# An antibody against an arginine-rich face of an MGMT family protein

A protein surface rich in arginine poses a chemical problem. Each arginine ends in a charged group that is costly to strip of water, yet its stem and flat tip can also lie against nonpolar atoms. This site, on an MGMT family protein from Pseudomonas sp., mixed arginines with leucines and tryptophans across helices and loops, so a binder had to accommodate both charge and grease.

The target sequence was: MTEHPTACDDPPHPSPAEIRRTALYLTLHQVPQGKVVSYGELAAMAGLGRAARWVGRLLSQLPHDTTLPWHRVLGAGGRISLPAGTASGDEQRARLRAEGVTVSNNRVDIRRHGWRPIEHSG

The starting binder, an antibody Fv, was: VH: QVQLVQSGAEVVKPGASVKVSCKASGYTDDNVEFHWVRQAPGQGLEWIGSIDYYEGETNYAQKFQGRATLTVDTSISTAYMELSRLRSDDTAVYYCTRLQYLPGEIDEVWGKGTTVTVSS VL: DIVMTQTPLSLSVTPGQPASISCKSSQSLVDEEGFTELSWYLQKPGQSPQSLIYKVSKRSSGVPDRFSGSGSGTDFTLKISRVEAEDVGVYYCGQLNLFPGTFGSGTKVEIK

Structure prediction before any mutation:
Amino acid sequence: MTEHPTACDDPPHPSPAEIRRTALYLTLHQVPQGKVVSYGELAAMAGLGRAARWVGRLLSQLPHDTTLPWHRVLGAGGRISLPAGTASGDEQRARLRAEGVTVSNNRVDIRRHGWRPIEHSG
Amino acid sequence: QVQLVQSGAEVVKPGASVKVSCKASGYTDDNVEFHWVRQAPGQGLEWIGSIDYYEGETNYAQKFQGRATLTVDTSISTAYMELSRLRSDDTAVYYCTRLQYLPGEIDEVWGKGTTVTVSS
Amino acid sequence: DIVMTQTPLSLSVTPGQPASISCKSSQSLVDEEGFTELSWYLQKPGQSPQSLIYKVSKRSSGVPDRFSGSGSGTDFTLKISRVEAEDVGVYYCGQLNLFPGTFGSGTKVEIK
């Protein structure tokens, strides 16, 4: 078994960016139905520290047909920033409500619906 | 709809400093960054720098490194740009812009600009 | 620094006719995540710039569907399918992702 340089024809090793993205996606997939996290909380849970902006950038690039539960990611304090009346904003609210999450005044009660992985892993 | 309210026009002397404010209406989340862009009379757009609203990380164009200082005050949803050692060619309209990264979307709003005139 | 070259520098259009603006970057705008965050802005006379297109081809909120963006790598295009009087102004391409942020020199669009 031989190690070779990453510049060769070998199968690519994941870059640091790919490792971080994979960690984020795996963590997001673990957010249970009926639970929510903030951008900063998701970054911390994925081992990325407080990189809320980076999480936001990644989620902003998700394809239309993604299966990731992006609707469970909210602003700090449980705020929904996607505007009501837009396709994505209405979808987020509808999907949260279908999961039993109360959405009032563009806000989710994070005391009730906030995800704590150790306590709520399923 | 978020609106950005910038501080009023400034007339300053060469060598002085100016500090421009940019207040966002309503609540500002942790997935936001502000950028500062200027436009000299009759000219195009020139990027000055950016600041991560929550983490406070800054980036500056090399031309402004050491002269521009970007800060935020999260308690009042306000971003600031300070430019020191002003010269006549710093006369421009200074814009703030706010980017919010949302699932599938990037929301970008521009302030109306702050005119800074450097006059001897 | 990434240089953004716009062509043409000015464009005079008969109302109702299409318009096309080119933006070429001196290096690829694809970031380390594989994403491209090329934006188009319109600055109407006496106003601040406003976002028209982001992520190469996505229309900003409230932007009519006569505006479309396309491109990849280093070559990008803004198209206006039917120019209206309210479309007059200076159009800029820009990128705020691969620091330092940079803008094209602008394309002035007028109605003839």

Residues are numbered sequentially along each chain, without an antibody numbering scheme. Every structure and outcome here was computed, and none came from a binding experiment. Each design was built on the baseline, meaning the best design up to that point, and compared with it.

## The heavy-chain CDR3 and the central helix

The first design changed heavy-chain aspartate 29 to valine, heavy-chain tyrosine 101 to isoleucine and light-chain asparagine 97 to leucine, and it scored far below the baseline. Asp29 had hydrogen-bonded to target Ser81, and Asn97 to target Arg57, while Tyr101 had lain along target Arg53, Gly56, Arg57 and Ser60. The new complex could not be modelled reliably. Replacing polar groups with hydrocarbon probably suited this surface poorly, but no single substitution could be blamed.

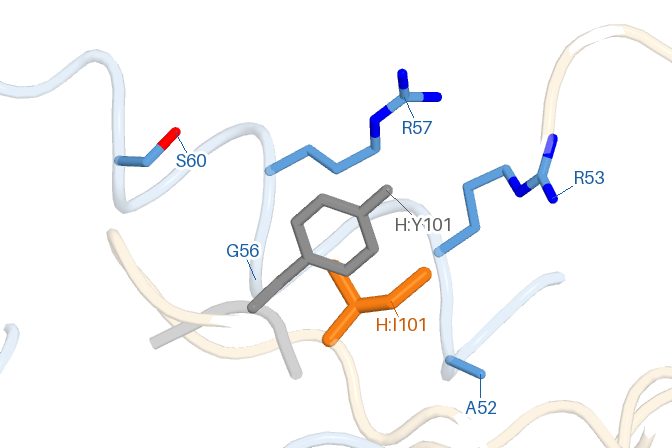
Heavy-chain tyrosine 101 to isoleucine near target Arg53, Gly56, Arg57 and Ser60, with the old side chain gray, the new one orange and target residues blue. The close-ups each come from a single predicted structure, whose polar contacts are dashed; a bond that most other predictions lack is treated as absent in the text.

Changing heavy-chain proline 103 to tryptophan gave a design that scored below the baseline. Proline had rested against target Trp70, and the indole also reached Leu62, His64 and Ser88. Wider contact did not help, perhaps because the loop relied on proline's rigid ring to hold its shape.

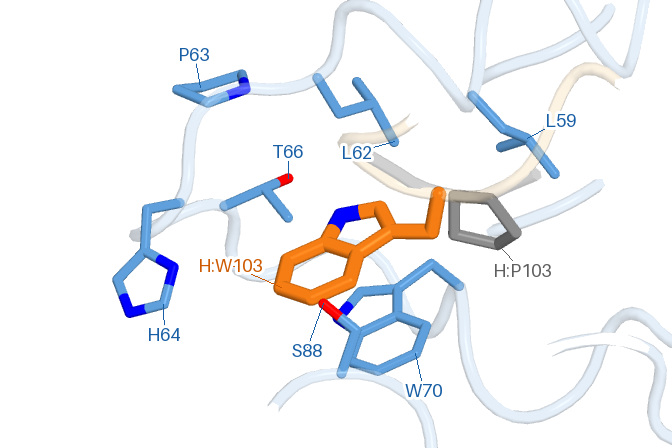
Heavy-chain proline 103 to tryptophan, with target Leu62, His64, Trp70 and Ser88.

Heavy-chain isoleucine 106 to arginine also scored below the baseline. Isoleucine had only grazed target Ser60 and Gln61, and arginine found no lasting partner, although heavy-chain Asp30 gained contact with target Ala76. The contacts explained little, but extra positive charge may have been unwelcome near so basic a surface.

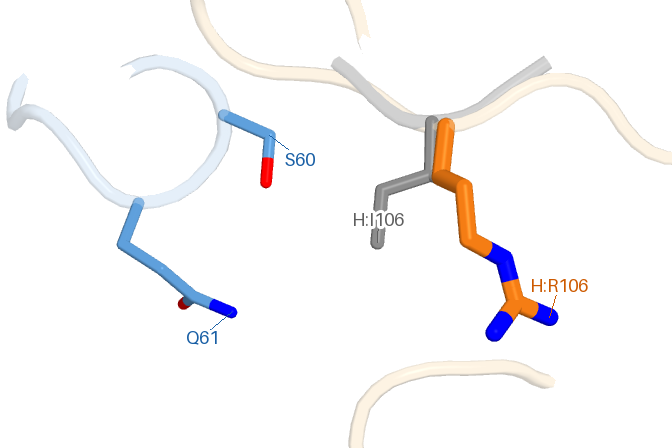
Heavy-chain isoleucine 106 to arginine, beside target Ser60 and Gln61.

With light-chain glutamate 37 changed to phenylalanine, the design scored below the baseline. The carboxylate had formed a salt bridge with target Arg57 and a hydrogen bond with Gln61. The ring merely leaned on Gln61, which apparently did not repay the lost polar interactions.

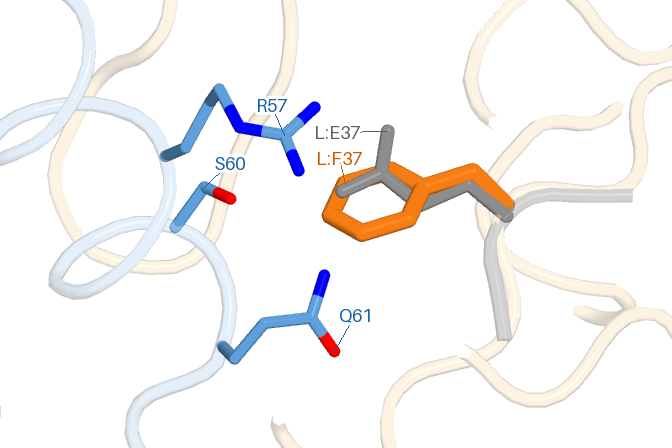
Light-chain glutamate 37 to phenylalanine, with target Arg57, Ser60 and Gln61.

## The arginines facing CDR1, CDR2 and the light-chain CDR3

Heavy-chain tyrosine 54 to threonine scored about level with the baseline, which was retained. The tyrosine had lain against target Arg50, whereas threonine made no consistent contact. The ring therefore seemed to contribute little.

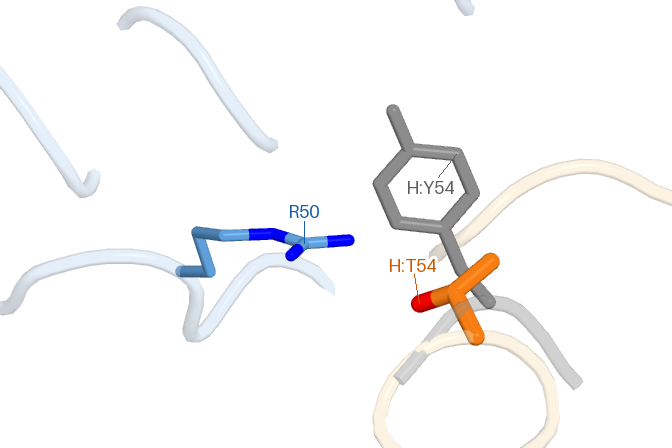
Heavy-chain tyrosine 54 to threonine, near target Arg50.

A design combining heavy-chain tyrosine 54 to glycine, heavy-chain glutamate 55 to lysine and light-chain asparagine 97 to aspartate scored above the baseline and replaced it. Tyr54 and Glu55 had both touched target Arg50; here Gly54 lost that contact and Lys55 only brushed it. Meanwhile, Asp97 turned a hydrogen bond with target Arg57 into a salt bridge. Adding charge with almost no change in shape was a plausible source of the gain, but it was never tested alone. All three substitutions were carried forward.

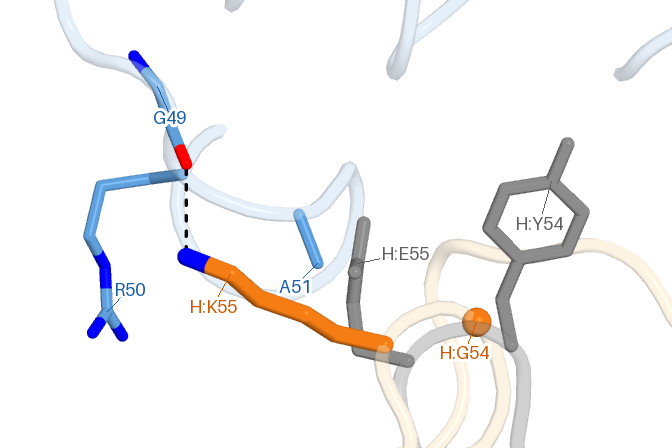
Heavy-chain glutamate 55 to lysine and tyrosine 54 to glycine, with target Gly49, Arg50 and Ala51.

Shortening heavy-chain glutamate 33 to aspartate produced a design that scored above the baseline, and it was kept. Both acids lay against target Arg53 and formed a salt bridge with it, so the contacts did not explain the gain. The longer side chain may simply have fitted less comfortably.

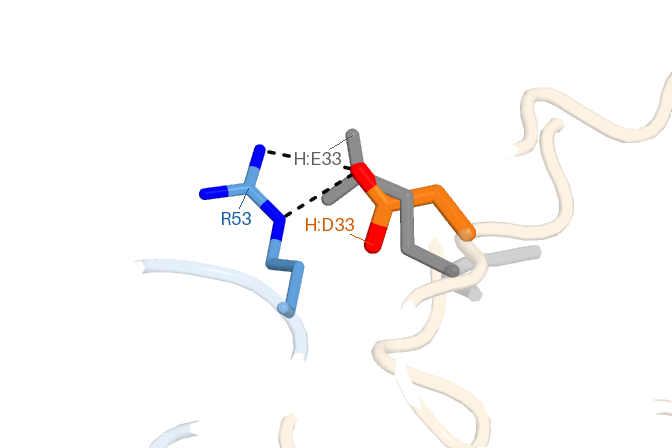
Heavy-chain glutamate 33 to aspartate, facing target Arg53.

Heavy-chain tyrosine 27 to phenylalanine scored much the same as the baseline and was not adopted. The ring stayed against target Arg79 and additionally touched Ala76, suggesting that the hydroxyl was dispensable.

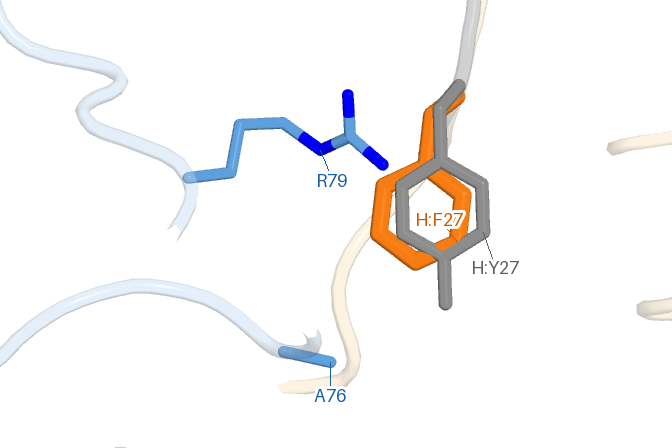
Heavy-chain tyrosine 27 to phenylalanine, with target Ala76 and Arg79.

## The loop around Trp70 and the helix bearing Arg20

When heavy-chain glycine 104 was changed to phenylalanine, the design scored above the baseline and took its place. Glycine had offered only a backbone-to-backbone hydrogen bond with target Leu59. Phenylalanine preserved it and settled against target Leu62, Pro63, His64, Thr66 and Trp70, while heavy-chain Leu102 gained a backbone hydrogen bond with target Ser60. The ring probably covered vacant, partly nonpolar surface without disturbing the main-chain pairing.

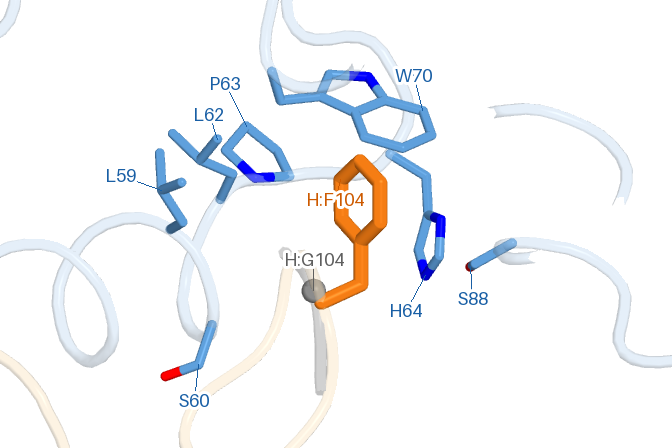
Heavy-chain glycine 104 to phenylalanine, among target Leu59, Leu62, Pro63, His64 and Trp70.

The next design changed heavy-chain tyrosine 27 to glutamine, light-chain glutamate 32 to tryptophan and light-chain glutamate 33 to methionine, and it scored below the baseline. Glu32 had formed a salt bridge with target Arg20, and Glu33 with both Arg20 and Arg21. Their replacements kept touching this region, made hydrogen bonds involving backbone atoms and reached target Leu48 and Leu24, respectively. However, the salt bridges vanished, as did the hydrogen bond from light-chain Glu37 to target Gln61.

Elsewhere, Gln27 hydrogen-bonded to target Arg79 and Arg107, and heavy-chain Asp29 paired with Arg79. Losing both acids may have outweighed those gains, though the substitutions were not separated.

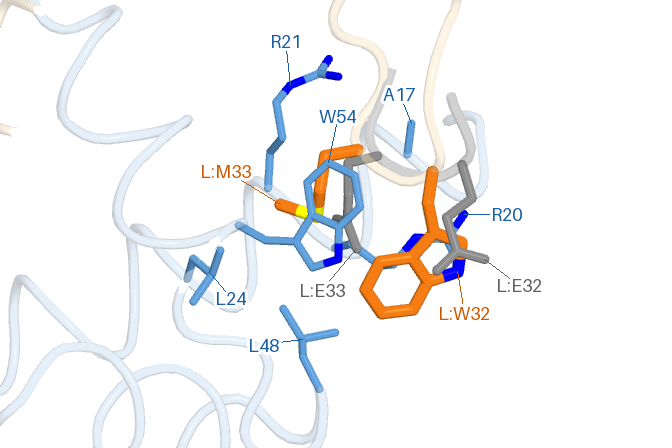
Light-chain glutamate 33 to methionine and glutamate 32 to tryptophan near target Arg20, Arg21, Leu24, Leu48 and Trp54, with the old binder laid onto the new pose.

Heavy-chain tyrosine 27 to glutamine, together with light-chain glutamate 33 to histidine and light-chain aspartate 97 to tyrosine, scored on a par with the baseline and was set aside. Gln27 added a hydrogen bond to target Arg79. His33 and Tyr97 exchanged their predecessors' salt bridges for hydrogen bonds, to target Arg21 and Arg57 respectively, and light-chain Glu32 lost its bridge to Arg20. New salt bridges from heavy-chain Asp29 to target Arg79 and heavy-chain Asp52 to target Arg53 may have compensated.

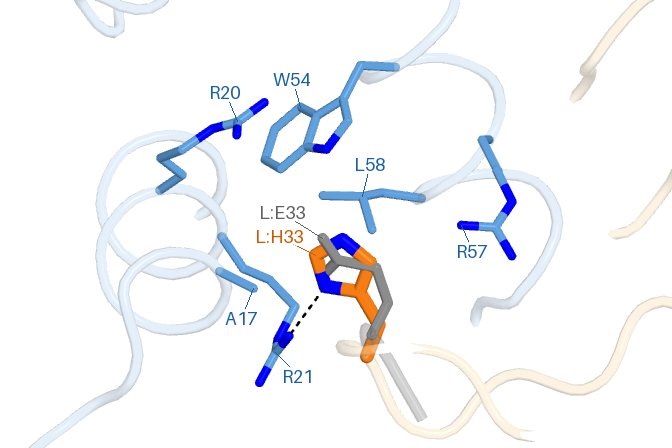
Light-chain glutamate 33 to histidine, with target Ala17, Arg20, Arg21, Trp54 and Leu58.

Heavy-chain phenylalanine 104 to isoleucine scored below the baseline. Isoleucine kept the backbone bond to target Leu59 and still touched Leu62 and Trp70, but no longer reached Pro63, His64 or Thr66. Heavy-chain Pro103 also lost contact with target Leu59, and a new hydrogen bond from heavy-chain Glu105 to target Ser88 did not make up the difference. Hydrophobicity alone seemed insufficient without a ring's reach and flat face.

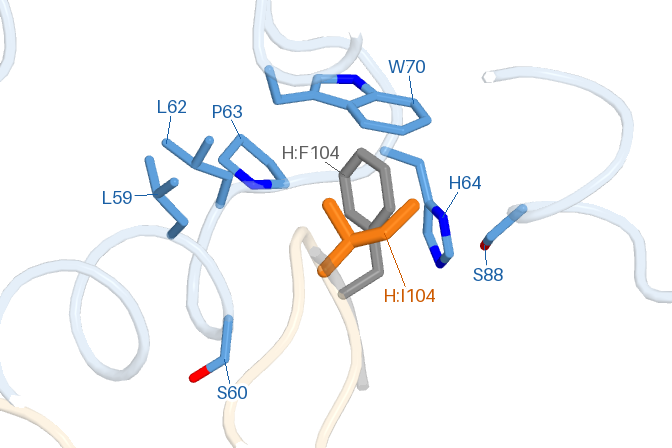
Heavy-chain phenylalanine 104 to isoleucine, among target Leu59, Leu62, Pro63, His64 and Trp70.

## The heavy-chain acids and the tip of CDR3

Changing heavy-chain aspartate 33 to glycine left the design scoring about even with the baseline, so aspartate stayed. Its salt bridge to target Arg53 disappeared, but heavy-chain Asp52 formed one instead. Farther away, light-chain Glu33 lost its bonds to target Arg20 and Trp54. The neighboring acid apparently stood in, and the earlier gain at heavy-chain position 33 may have owed more to removing glutamate's bulk than to aspartate itself.

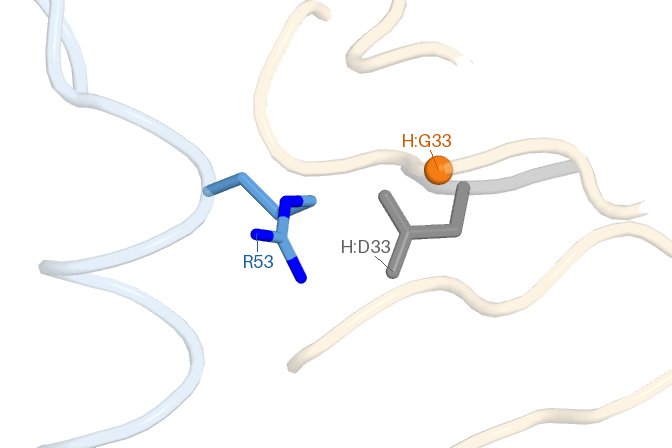
Heavy-chain aspartate 33 to glycine, facing target Arg53.

Heavy-chain aspartate 30 to serine scored neither clearly above nor below the baseline and was not retained. Aspartate had rested on target Ala52 without a salt bridge, and serine only skimmed Ala52 and Arg53. An acid with no charged partner seemed to matter little here.

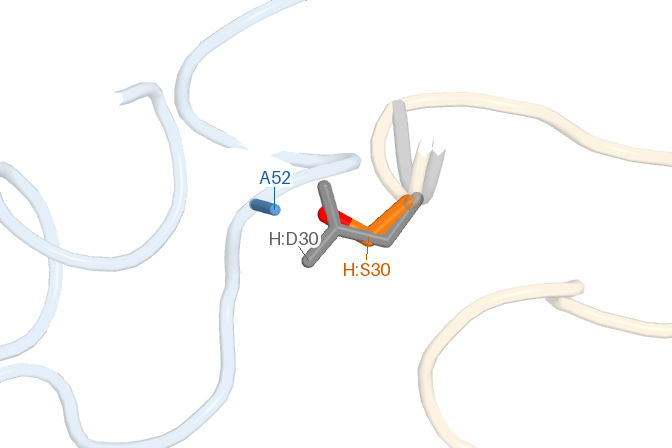
Heavy-chain aspartate 30 to serine, beside target Ala52.

A design with heavy-chain phenylalanine 104 to tyrosine, light-chain phenylalanine 35 to leucine and light-chain phenylalanine 99 to tyrosine roughly matched the baseline, which stood. Tyr104 kept most of the ring contacts, losing target Thr66 but adding hydrogen bonds to Trp70 and the backbone of Pro63. Leu35 retained target Gln61 while giving up Arg57 and Leu58, and position 99 remained at the fringe of target Arg53. Tyrosine appeared acceptable at 104, although gains and losses might have cancelled.

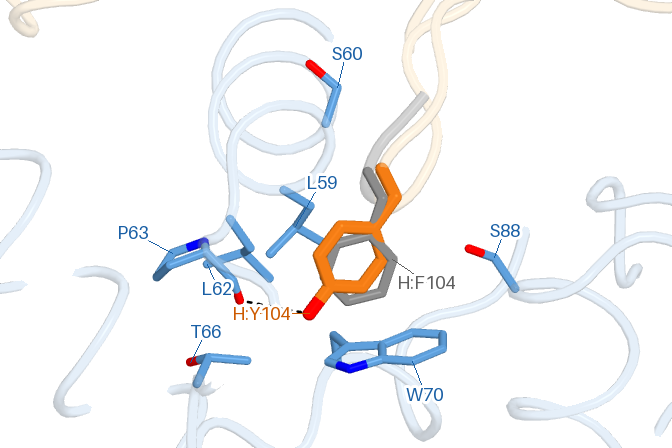
Heavy-chain phenylalanine 104 to tyrosine, with target Leu59, Leu62, Pro63, Thr66 and Trp70.

Three heavy-chain substitutions, aspartate 29 to lysine, aspartate 52 to glycine and proline 103 to aspartate, together scored far below the baseline. Asp29 had hydrogen-bonded to the backbone of target Ala76, whereas Lys29 brought positive charge close to target Arg107. Gly54's neighbor in CDR2, now Gly52, lost contact with target Arg53. Asp103 still touched target Trp70 and hydrogen-bonded to Tyr39, but gave up proline's contacts with Leu59 and Leu82. The backbone bond between heavy-chain Leu102 and target Ser60 also broke. Charge repulsion and an acid in a nonpolar spot were plausible causes, though neither was isolated.

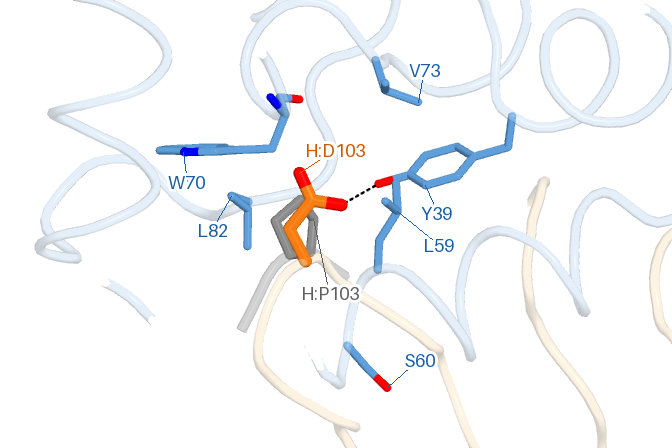
Heavy-chain proline 103 to aspartate, with target Tyr39, Leu59, Trp70 and Leu82.

## The whole interface

The best design was the one that introduced heavy-chain Phe104. It also carried heavy-chain Asp33, Gly54 and Lys55 and light-chain Asp97. It scored far above the starting antibody, and its interface was predicted with confidence.

Its sequence was: VH: QVQLVQSGAEVVKPGASVKVSCKASGYTDDNVDFHWVRQAPGQGLEWIGSIDYGKGETNYAQKFQGRATLTVDTSISTAYMELSRLRSDDTAVYYCTRLQYLPFEIDEVWGKGTTVTVSS VL: DIVMTQTPLSLSVTPGQPASISCKSSQSLVDEEGFTELSWYLQKPGQSPQSLIYKVSKRSSGVPDRFSGSGSGTDFTLKISRVEAEDVGVYYCGQLDLFPGTFGSGTKVEIK

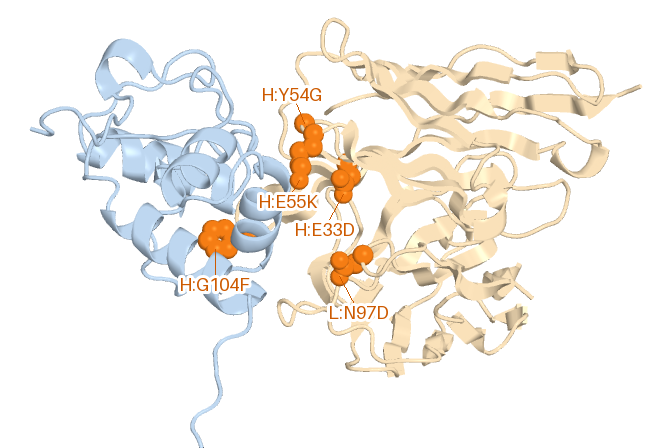
The final complex, with the target pale blue, the binder pale orange and side chains that differ from the start as orange spheres.

The predictions favored a heavy-chain CDR3 with an aromatic ring at 104, against target Leu62 and Trp70, and proline at 103. Backbone hydrogen bonds from positions 102 and 104 tied this loop to target Ser60 and Leu59. Heavy-chain Tyr101 lay across target Arg53 and Arg57, although its contribution was never tested alone.

Around that center, the predictions favored acids facing arginines. The clearest case was light-chain Glu37, joined at target Arg57 by light-chain Asp31 and Asp97. Light-chain Glu32 and Glu33 met target Arg20 and Arg21, with less certain individual value. Target Arg53 was best served by a small residue at heavy-chain 33 and an acid there or at 52. Heavy-chain positions 27, 30 and 54 tolerated the substitutions tried singly.

The predictions argued against tryptophan at heavy-chain 103, isoleucine at 104, arginine at 106 and, more tentatively, lysine at 29. They also disfavored trading polar groups that engaged the target's arginines for hydrophobic bulk.